A minibinder against a Streptomyces cupin domain

The target is a cupin type-2 domain-containing protein from an unclassified Streptomyces.

Target sequence: MRFANGDTYRFAAYWDCLPGGPCRGNHYHLDKTEVMFVISGELRAAYYDLDTGQRFDTVLVAGDLVTVHPRLVHSYMALSPTQVVEVASHAYSPSDTHPYVLL

Starting binder sequence: MRIELDLDGKVVRVYGDDGRLVREKRVASRAGPFGALAEEHVEAEEPVREIPVTAERASRRYIRRILRYILALKRLAR

Folding the sequences together gives this model.
Amino acid sequence: MRFANGDTYRFAAYWDCLPGGPCRGNHYHLDKTEVMFVISGELRAAYYDLDTGQRFDTVLVAGDLVTVHPRLVHSYMALSPTQVVEVASHAYSPSDTHPYVLL
Amino acid sequence: MRIELDLDGKVVRVYGDDGRLVREKRVASRAGPFGALAEEHVEAEEPVREIPVTAERASRRYIRRILRYILALKRLAR
């Protein structure tokens, strides 16, 4: 299996979340590329690109497909019941999960 | 709820809403319904939102594959 950048995926996840729950993410990775697909719901998303200094906020909805590159801080908060599936180049790594609060 | 598949460790993990590990199971190296999903290119009609992240609309074919992917992941986690 390969991402568009030639990396092979080694990790996949499904998760759901409800409004009023804790934020997801609030971190970045140095080596991991993620592709996330919103199955259903409305998900507030905040991104901060550590290389360019750009902050970007949006609402992701069903059908949205997002590629999260290394050094892109990402944070999510459900605005309605939301389901997500993602694949990543690497499994969870405590040494490559760097806290950075955006939401 | 969160369900994770680690292909290197050959394991499926299920976490509850509190983040606690609820279930952990070994899987075969070919339990890769995720392989077909991630190896196929992501079909995008055109970028709908720009910088710093690319957000795209998935094709109907890709959506159908994702739904099968979710079902396969849930079966692995049982």
């Amino acid at each position: 299996m390969r991402f568009a950048n030639g990396d092979t995926y080694r990790f996949a996840a499904y998760w759901d979340c409800l409004p009023g729950g804790p934020c997801r993410g609030n971190h970045y990775h140095l080596d991991k590329t993620e592709v996330m697909f919103v199955i259903s719901g409305e998900l507030r998303a905040a991104y901060y690109d550590l290389d360019t200094g750009q902050r970007f906020d949006t609402v992701l909805v069903a059908g949205d497909l997002v590629t999260v590159h290394p050094r892109l801080v990402h944070s999510y908060m459900a605005l309605s019941p939301t389901q997500v599936v993602e694949v990543a180049s690497h499994a969870y790594s405590p040494s490559d999960t760097h806290p950075y609060v955006l939401l | 709820m969160r369900i994770e598949l680690d292909l290197d460790g050959k394991v499926v993990r299920v976490y509850g809403d509190d983040g606690r590990l609820v279930r952990e199971k070994r899987v075969a190296s070919r339990a890769g319904p995720f392989g077909a999903l991630a190896e196929e290119h992501v079909e995008a009609e055109e970028p709908v939102r720009e910088i710093p992240v690319t957000a795209e609309r998935a094709s109907r074919r890709y959506i159908r594959r994702i739904l099968r992917y979710i079902l396969a992941l849930k079966r692995l986690a049982r």

Every structure and binding outcome described here is a computational prediction rather than a measurement.

Round 1. The mutation is Glu56 to Arg, in the binder's fourth strand. Glu56 packs against target Leu65 and shares a backbone hydrogen bond with it. When Arg is introduced, predicted binding improves, and the variant becomes the best design so far. The backbone bond persists, while binder Tyr62 gains contact with target Phe37 and binder Tyr69 bonds to the backbone of target Ala13. Arg56 forms no salt bridge, but its positive charge may suit the neighbourhood of target Asp64.

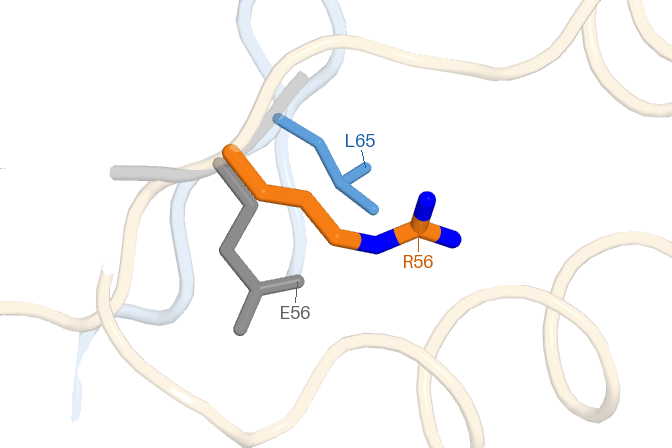
Glu56 to Arg beside target Leu65, with the old side chain gray, the new one orange and target residues blue. Each close-up shows one of several predicted models, with close polar atoms joined by dashes; the description keeps to bonds found in a majority of the models.

Round 2. Binder Tyr62, which rests on target Phe37 and Leu65 from the second helix, becomes Leu. The mutation has no appreciable effect on predicted binding and is not kept. Leu only grazes Leu65, suggesting that the aromatic contacts here are dispensable.

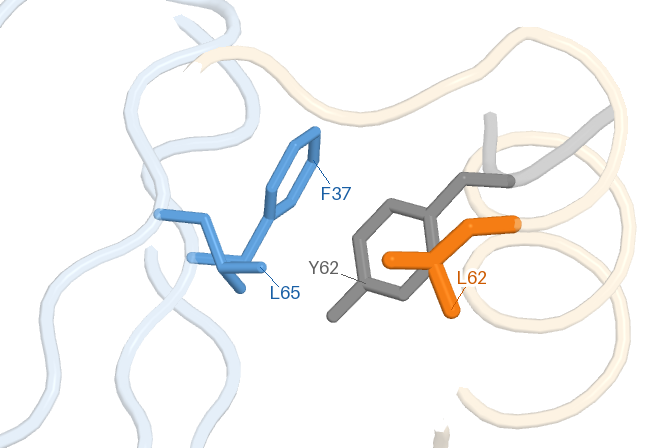
Tyr62 to Leu, with target Phe37 and Leu65.

Round 3. His41 to Tyr and Val42 to Trp alter two binder loop residues that lack persistent target contacts. Predicted affinity stays about the same, and neither is retained. Neither new ring settles on the target. Backbone bonds to target Leu65 and Thr67 and a salt bridge to Asp64 disappear, so the contacts do not readily explain the unchanged outcome.

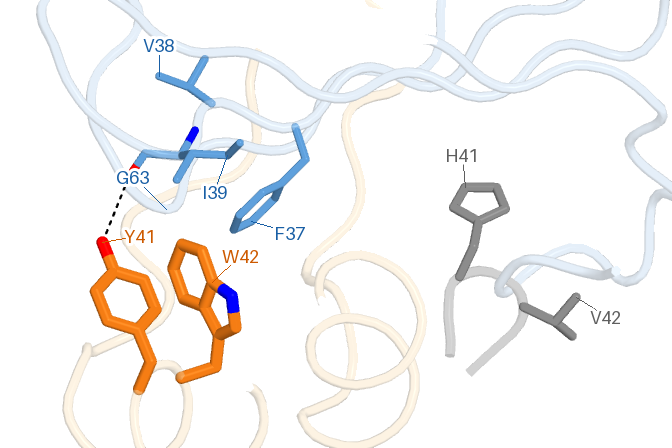
His41 to Tyr and Val42 to Trp near target Phe37, Val38, Ile39 and Gly63, with the old binder overlaid on the new pose.

Round 4. Met1 to Asn is combined with Arg56 to Lys. Binder Met1 lies against target Tyr14 and hydrogen-bonds to Asp16, while Arg56 pairs with the Leu65 backbone. When both enter the best design so far, predicted binding declines, and they are discarded. The hydrogen bonds survive, but polar Asn gives up the Tyr14 contact, and the second helix loses some packing. Either mutation could be responsible.

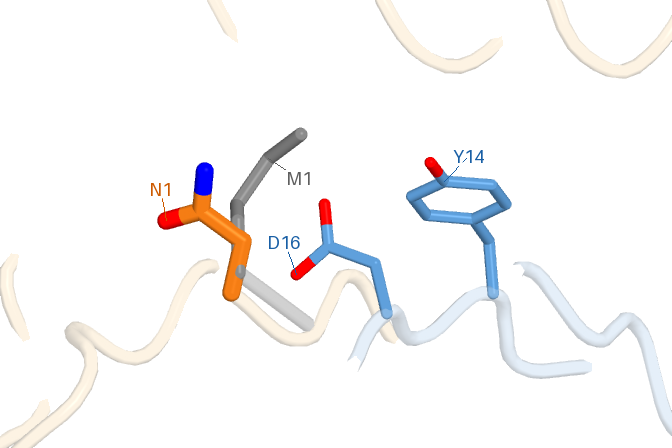
Met1 to Asn, with target Tyr14 and Asp16.

Round 5. Binder Val42, a loop residue without a lasting target partner, becomes Leu. This leaves modelled binding essentially unchanged and is not adopted. Leu reaches target Ala4, and binder His41 meets target Leu65, but these contacts apparently add little.

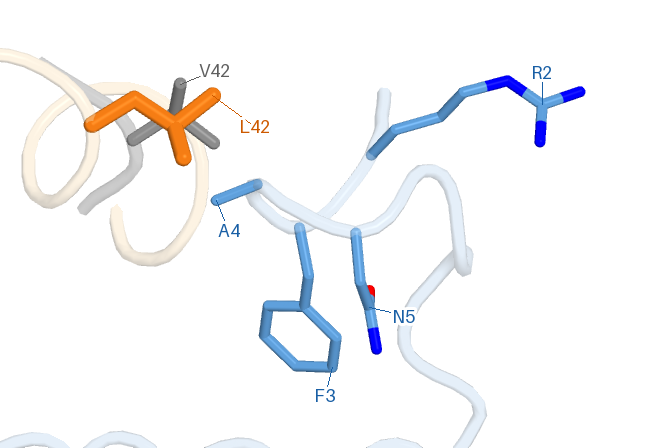
Val42 to Leu, near target Arg2, Phe3, Ala4 and Asn5.

Round 6. The mutations are Glu4 to Met and Ala38 to Gly. Glu4, in the binder's first strand, touches target Phe11, and Ala38, in the first helix, touches target Tyr9. Predicted affinity goes down, and the pair is dropped. Met keeps the Phe11 contact, but Gly loses Tyr9, and binder Arg2 loses its salt bridge to target Glu86. Glycine may also loosen the helix, although its effect is not isolated.

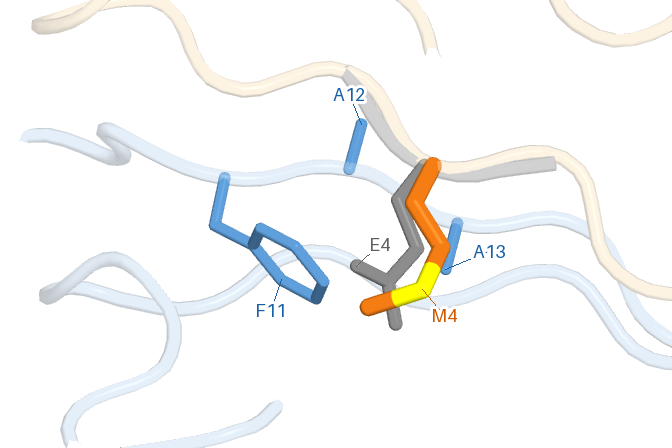
Glu4 to Met, with target Phe11, Ala12 and Ala13.

Round 7. Ala38 to Thr accompanies Pro52 to Lys. These binder residues sit against target Tyr9 and Phe56, respectively. With both introduced, predicted binding declines sharply, and neither is kept. The variant cannot be placed reliably on the target, so its contacts are unknown. Branched Thr may fit the helix poorly, or Lys may remove useful loop rigidity.

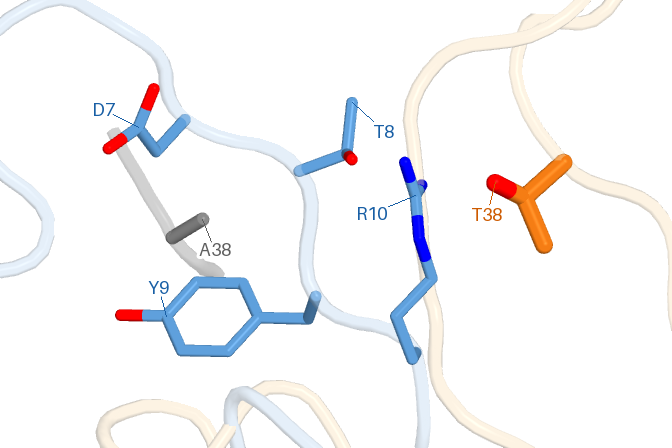
Ala38 to Thr near target Asp7, Thr8, Tyr9 and Arg10, with the variant overlaid on the earlier pose.

Round 8. Binder Phe34, in the first helix and just brushing target Ala12, becomes Ile. The mutation makes no real difference to predicted binding and is set aside. Residue 34 gains a backbone hydrogen bond to target Tyr9, while binder Tyr69 loses its bond to target Ala13. The ring appears unnecessary in this design.

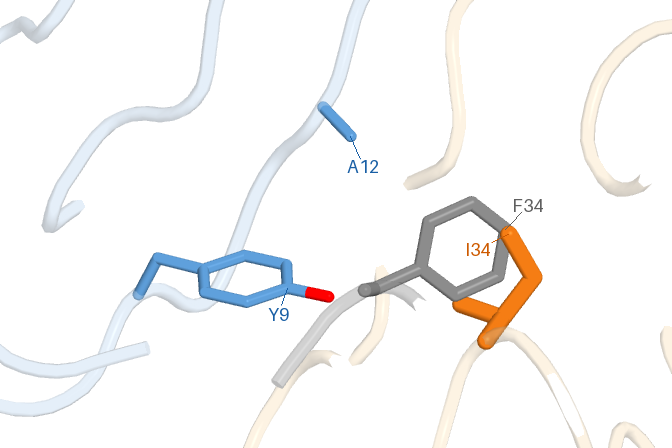
Phe34 to Ile, with target Tyr9 and Ala12.

Round 9. Val53 to Glu changes a binder loop residue that contacts target Tyr47, Val66 and Leu72. Predicted affinity remains about the same, and Val is retained. Glu makes no lasting contact with this largely hydrophobic patch. The absence of a penalty suggests that Val draws little benefit from it.

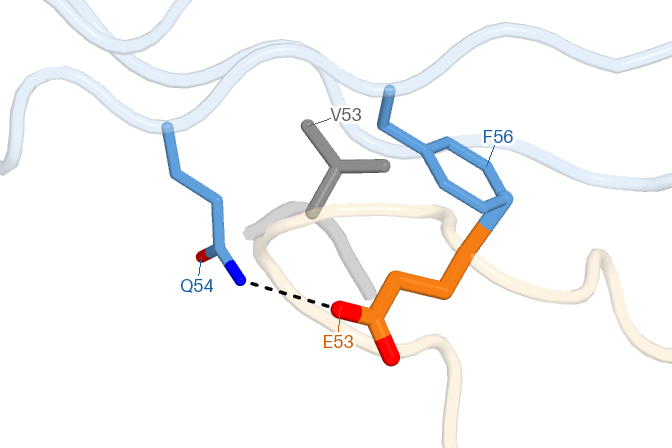
Val53 to Glu near target Gln54 and Phe56, with the old binder overlaid on the new pose.

Round 10. Ile3 to Phe is paired with Arg49 to Ser. Binder Ile3 meets target Tyr14 through both backbone and side chain, and Arg49 forms a salt bridge with target Asp64. When these mutations are introduced, predicted binding declines, and both are rejected. Phe preserves the Tyr14 contacts, but the salt bridge disappears and the binder shifts, losing packing at its Met1, Pro52 and Val53. Added bulk, lost charge or both could be the cause.

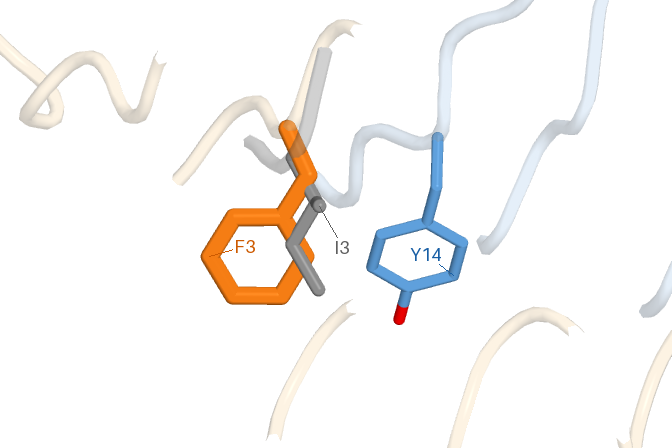
Ile3 to Phe, with target Tyr14.

Round 11. Binder Tyr69, in the second helix, becomes Phe. The tyrosine lies against target Ala12, Val85 and Val87 and hydrogen-bonds to the backbones of Ala13 and Glu86. The mutation has little effect on predicted binding and is not kept. Phe lacks the hydroxyl and only skims target Tyr9. The contacts do not explain why so much can be lost without cost.

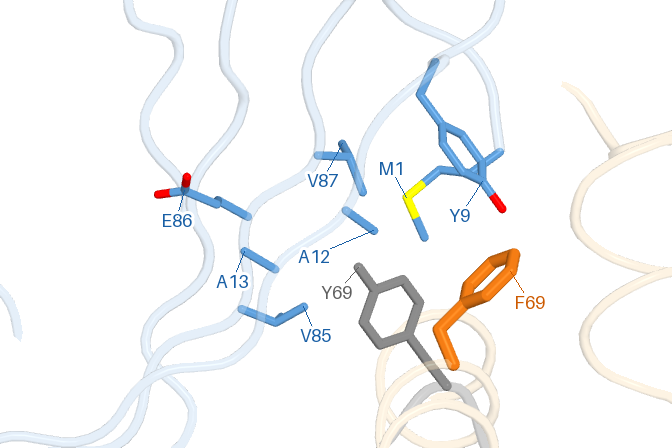
Tyr69 to Phe, with target Met1, Tyr9, Ala12, Ala13, Val85, Glu86 and Val87.

Round 12. The mutations are Val48 to His and Thr54 to Phe, both in a binder loop. Val48 has no regular target contact, while Thr54 shares a backbone hydrogen bond with target Thr67. Predicted affinity goes up substantially, and the variant becomes the best design so far. His48 stays clear of the target. Phe54 keeps the backbone bond and nestles against target Tyr47, Phe56, Val66 and Leu72, taking over contacts from binder Val53. The ring probably fills this patch better, although this round alone cannot separate the two mutations.

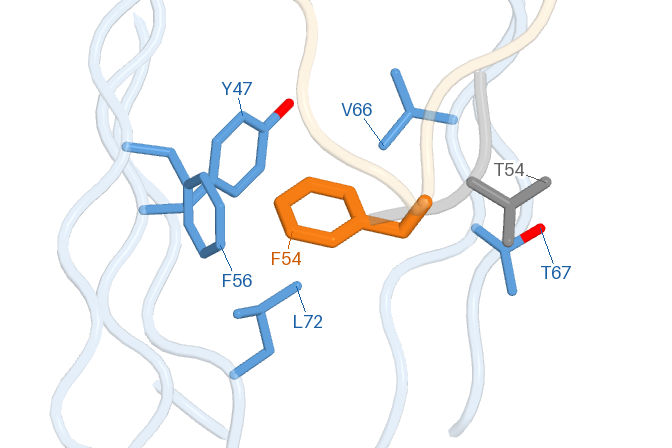
Thr54 to Phe, with target Tyr47, Phe56, Val66, Thr67 and Leu72.

Round 13. Binder Arg56, paired with the backbone of target Leu65, becomes Asp. When Asp enters the best design so far, predicted binding declines steeply, so Arg stays. The binder moves, the backbone bond breaks, and binder Arg49 loses its salt bridge to target Asp64. Asp is a poor strand former and may be repelled by Asp64, consistent with the preference for Arg over Glu in round 1.

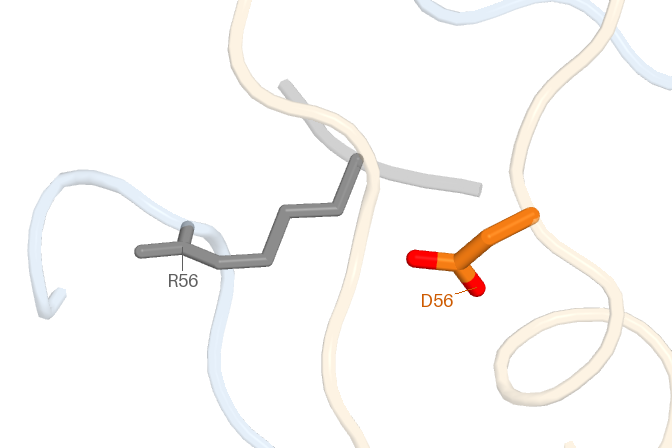
Arg56 to Asp, with the old binder overlaid on the new pose and no target residue near enough to draw.

Round 14. Val42 to Asp is combined with Ile70 to Val. Binder Val42 has no consistent target contact, while Ile70, in the second helix, touches target Ile39 and Val85. The pair improves predicted binding, and both mutations are carried forward. Asp42 finds no target partner, whereas Val70 keeps both contacts and adds target Tyr14. The smaller side chain may seat the helix better, or Asp may suit an exposed loop; their contributions are unresolved.

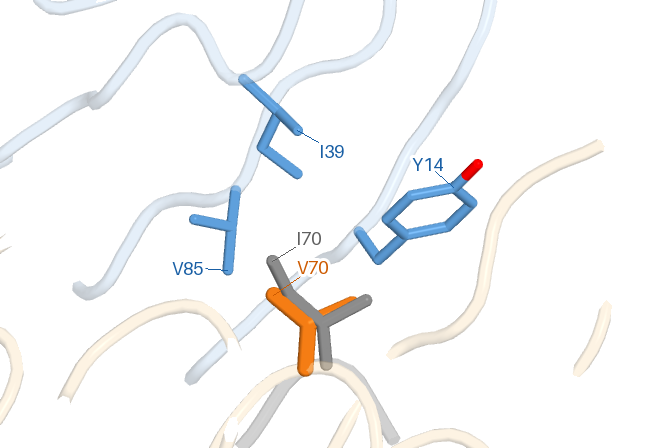
Ile70 to Val, with target Tyr14, Ile39 and Val85.

Round 15. Binder Phe54, which contacts target Tyr47, Phe56, Val66 and Leu72 and bonds to the Thr67 backbone, becomes Gln. Predicted affinity goes down markedly, and Phe is retained. Gln only brushes target Leu65, Val66 and Thr67, losing both the packing and the backbone bond. This single mutation supports Phe54 as a major source of the gain in round 12.

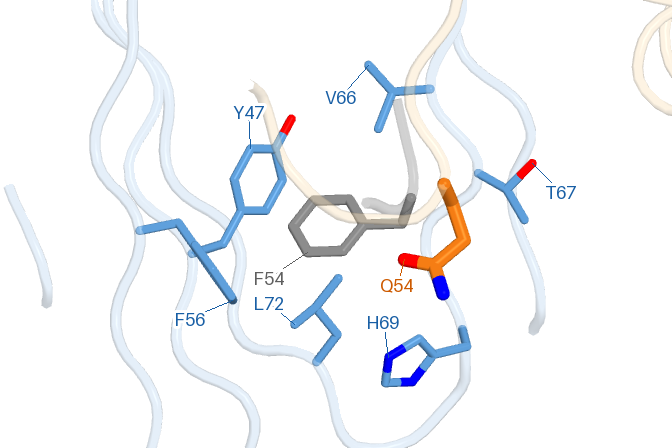
Phe54 to Gln, with target Tyr47, Phe56, Val66, Thr67, His69 and Leu72.

Round 16. Phe54 to Asp replaces the same binder ring, set against the patch around target Tyr47 and Val66. With Asp introduced, predicted binding declines, and the mutation is discarded. Asp leaves the patch, but the Thr67 backbone bond holds and binder Val53 returns to target Tyr47 and Leu72. These contacts may explain why the loss is smaller than with Gln.

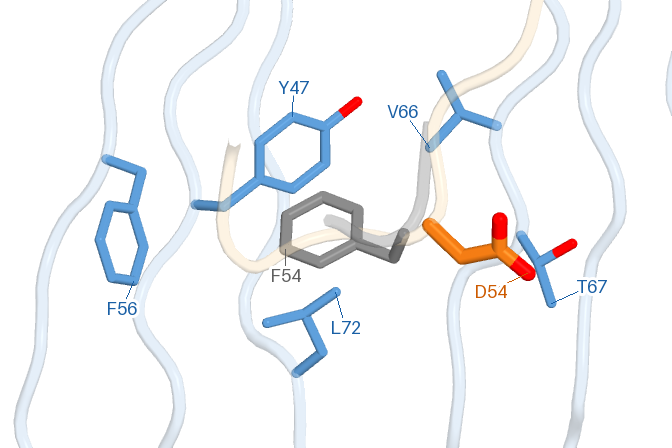
Phe54 to Asp, with target Tyr47, Phe56, Val66, Thr67 and Leu72.

The best design overall comes from round 14 and carries Val42 to Asp, Val48 to His, Thr54 to Phe, Glu56 to Arg and Ile70 to Val. It is predicted to bind far better than the starting design, with a confidently modelled interface.

Final binder sequence: MRIELDLDGKVVRVYGDDGRLVREKRVASRAGPFGALAEEHDEAEEPHREIPVFARRASRRYIRRILRYVLALKRLAR

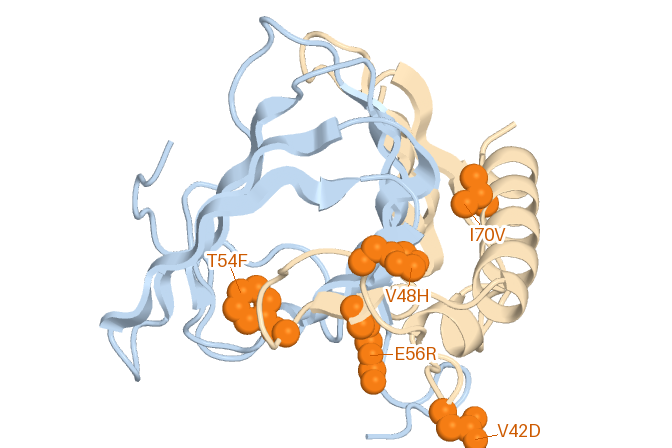
The final complex, with the target pale blue, the binder pale orange and side chains that differ from the start shown as orange spheres.

The predictions favor a binder that pairs its backbone with two stretches of the target: binder residues 1 to 7 along target Arg10 to Asp16, and residues 54 to 58 along target Gly63 to Thr67. The clearest side-chain preferences are for Phe at binder position 54, covering target Tyr47, Phe56, Val66 and Leu72, and for Arg over an acidic residue at 56. Binder Arg49 and Arg57 complement target Asp64, while Ile63, Ile66, Val70 and Leu73 supply a hydrophobic helix face over target Phe37, Val85, Ile39 and Tyr14.

Binder Met1, Ile3, Ala38, Arg49 and Pro52 are best preserved, although that evidence comes only from paired mutations. Positions 34, 41, 42, 53, 62 and 69 tolerate the replacements tried. The predictions argue most clearly against polar residues at 54 and negative charge at 56, and show no benefit from extra hydrophobic bulk at 41 and 42.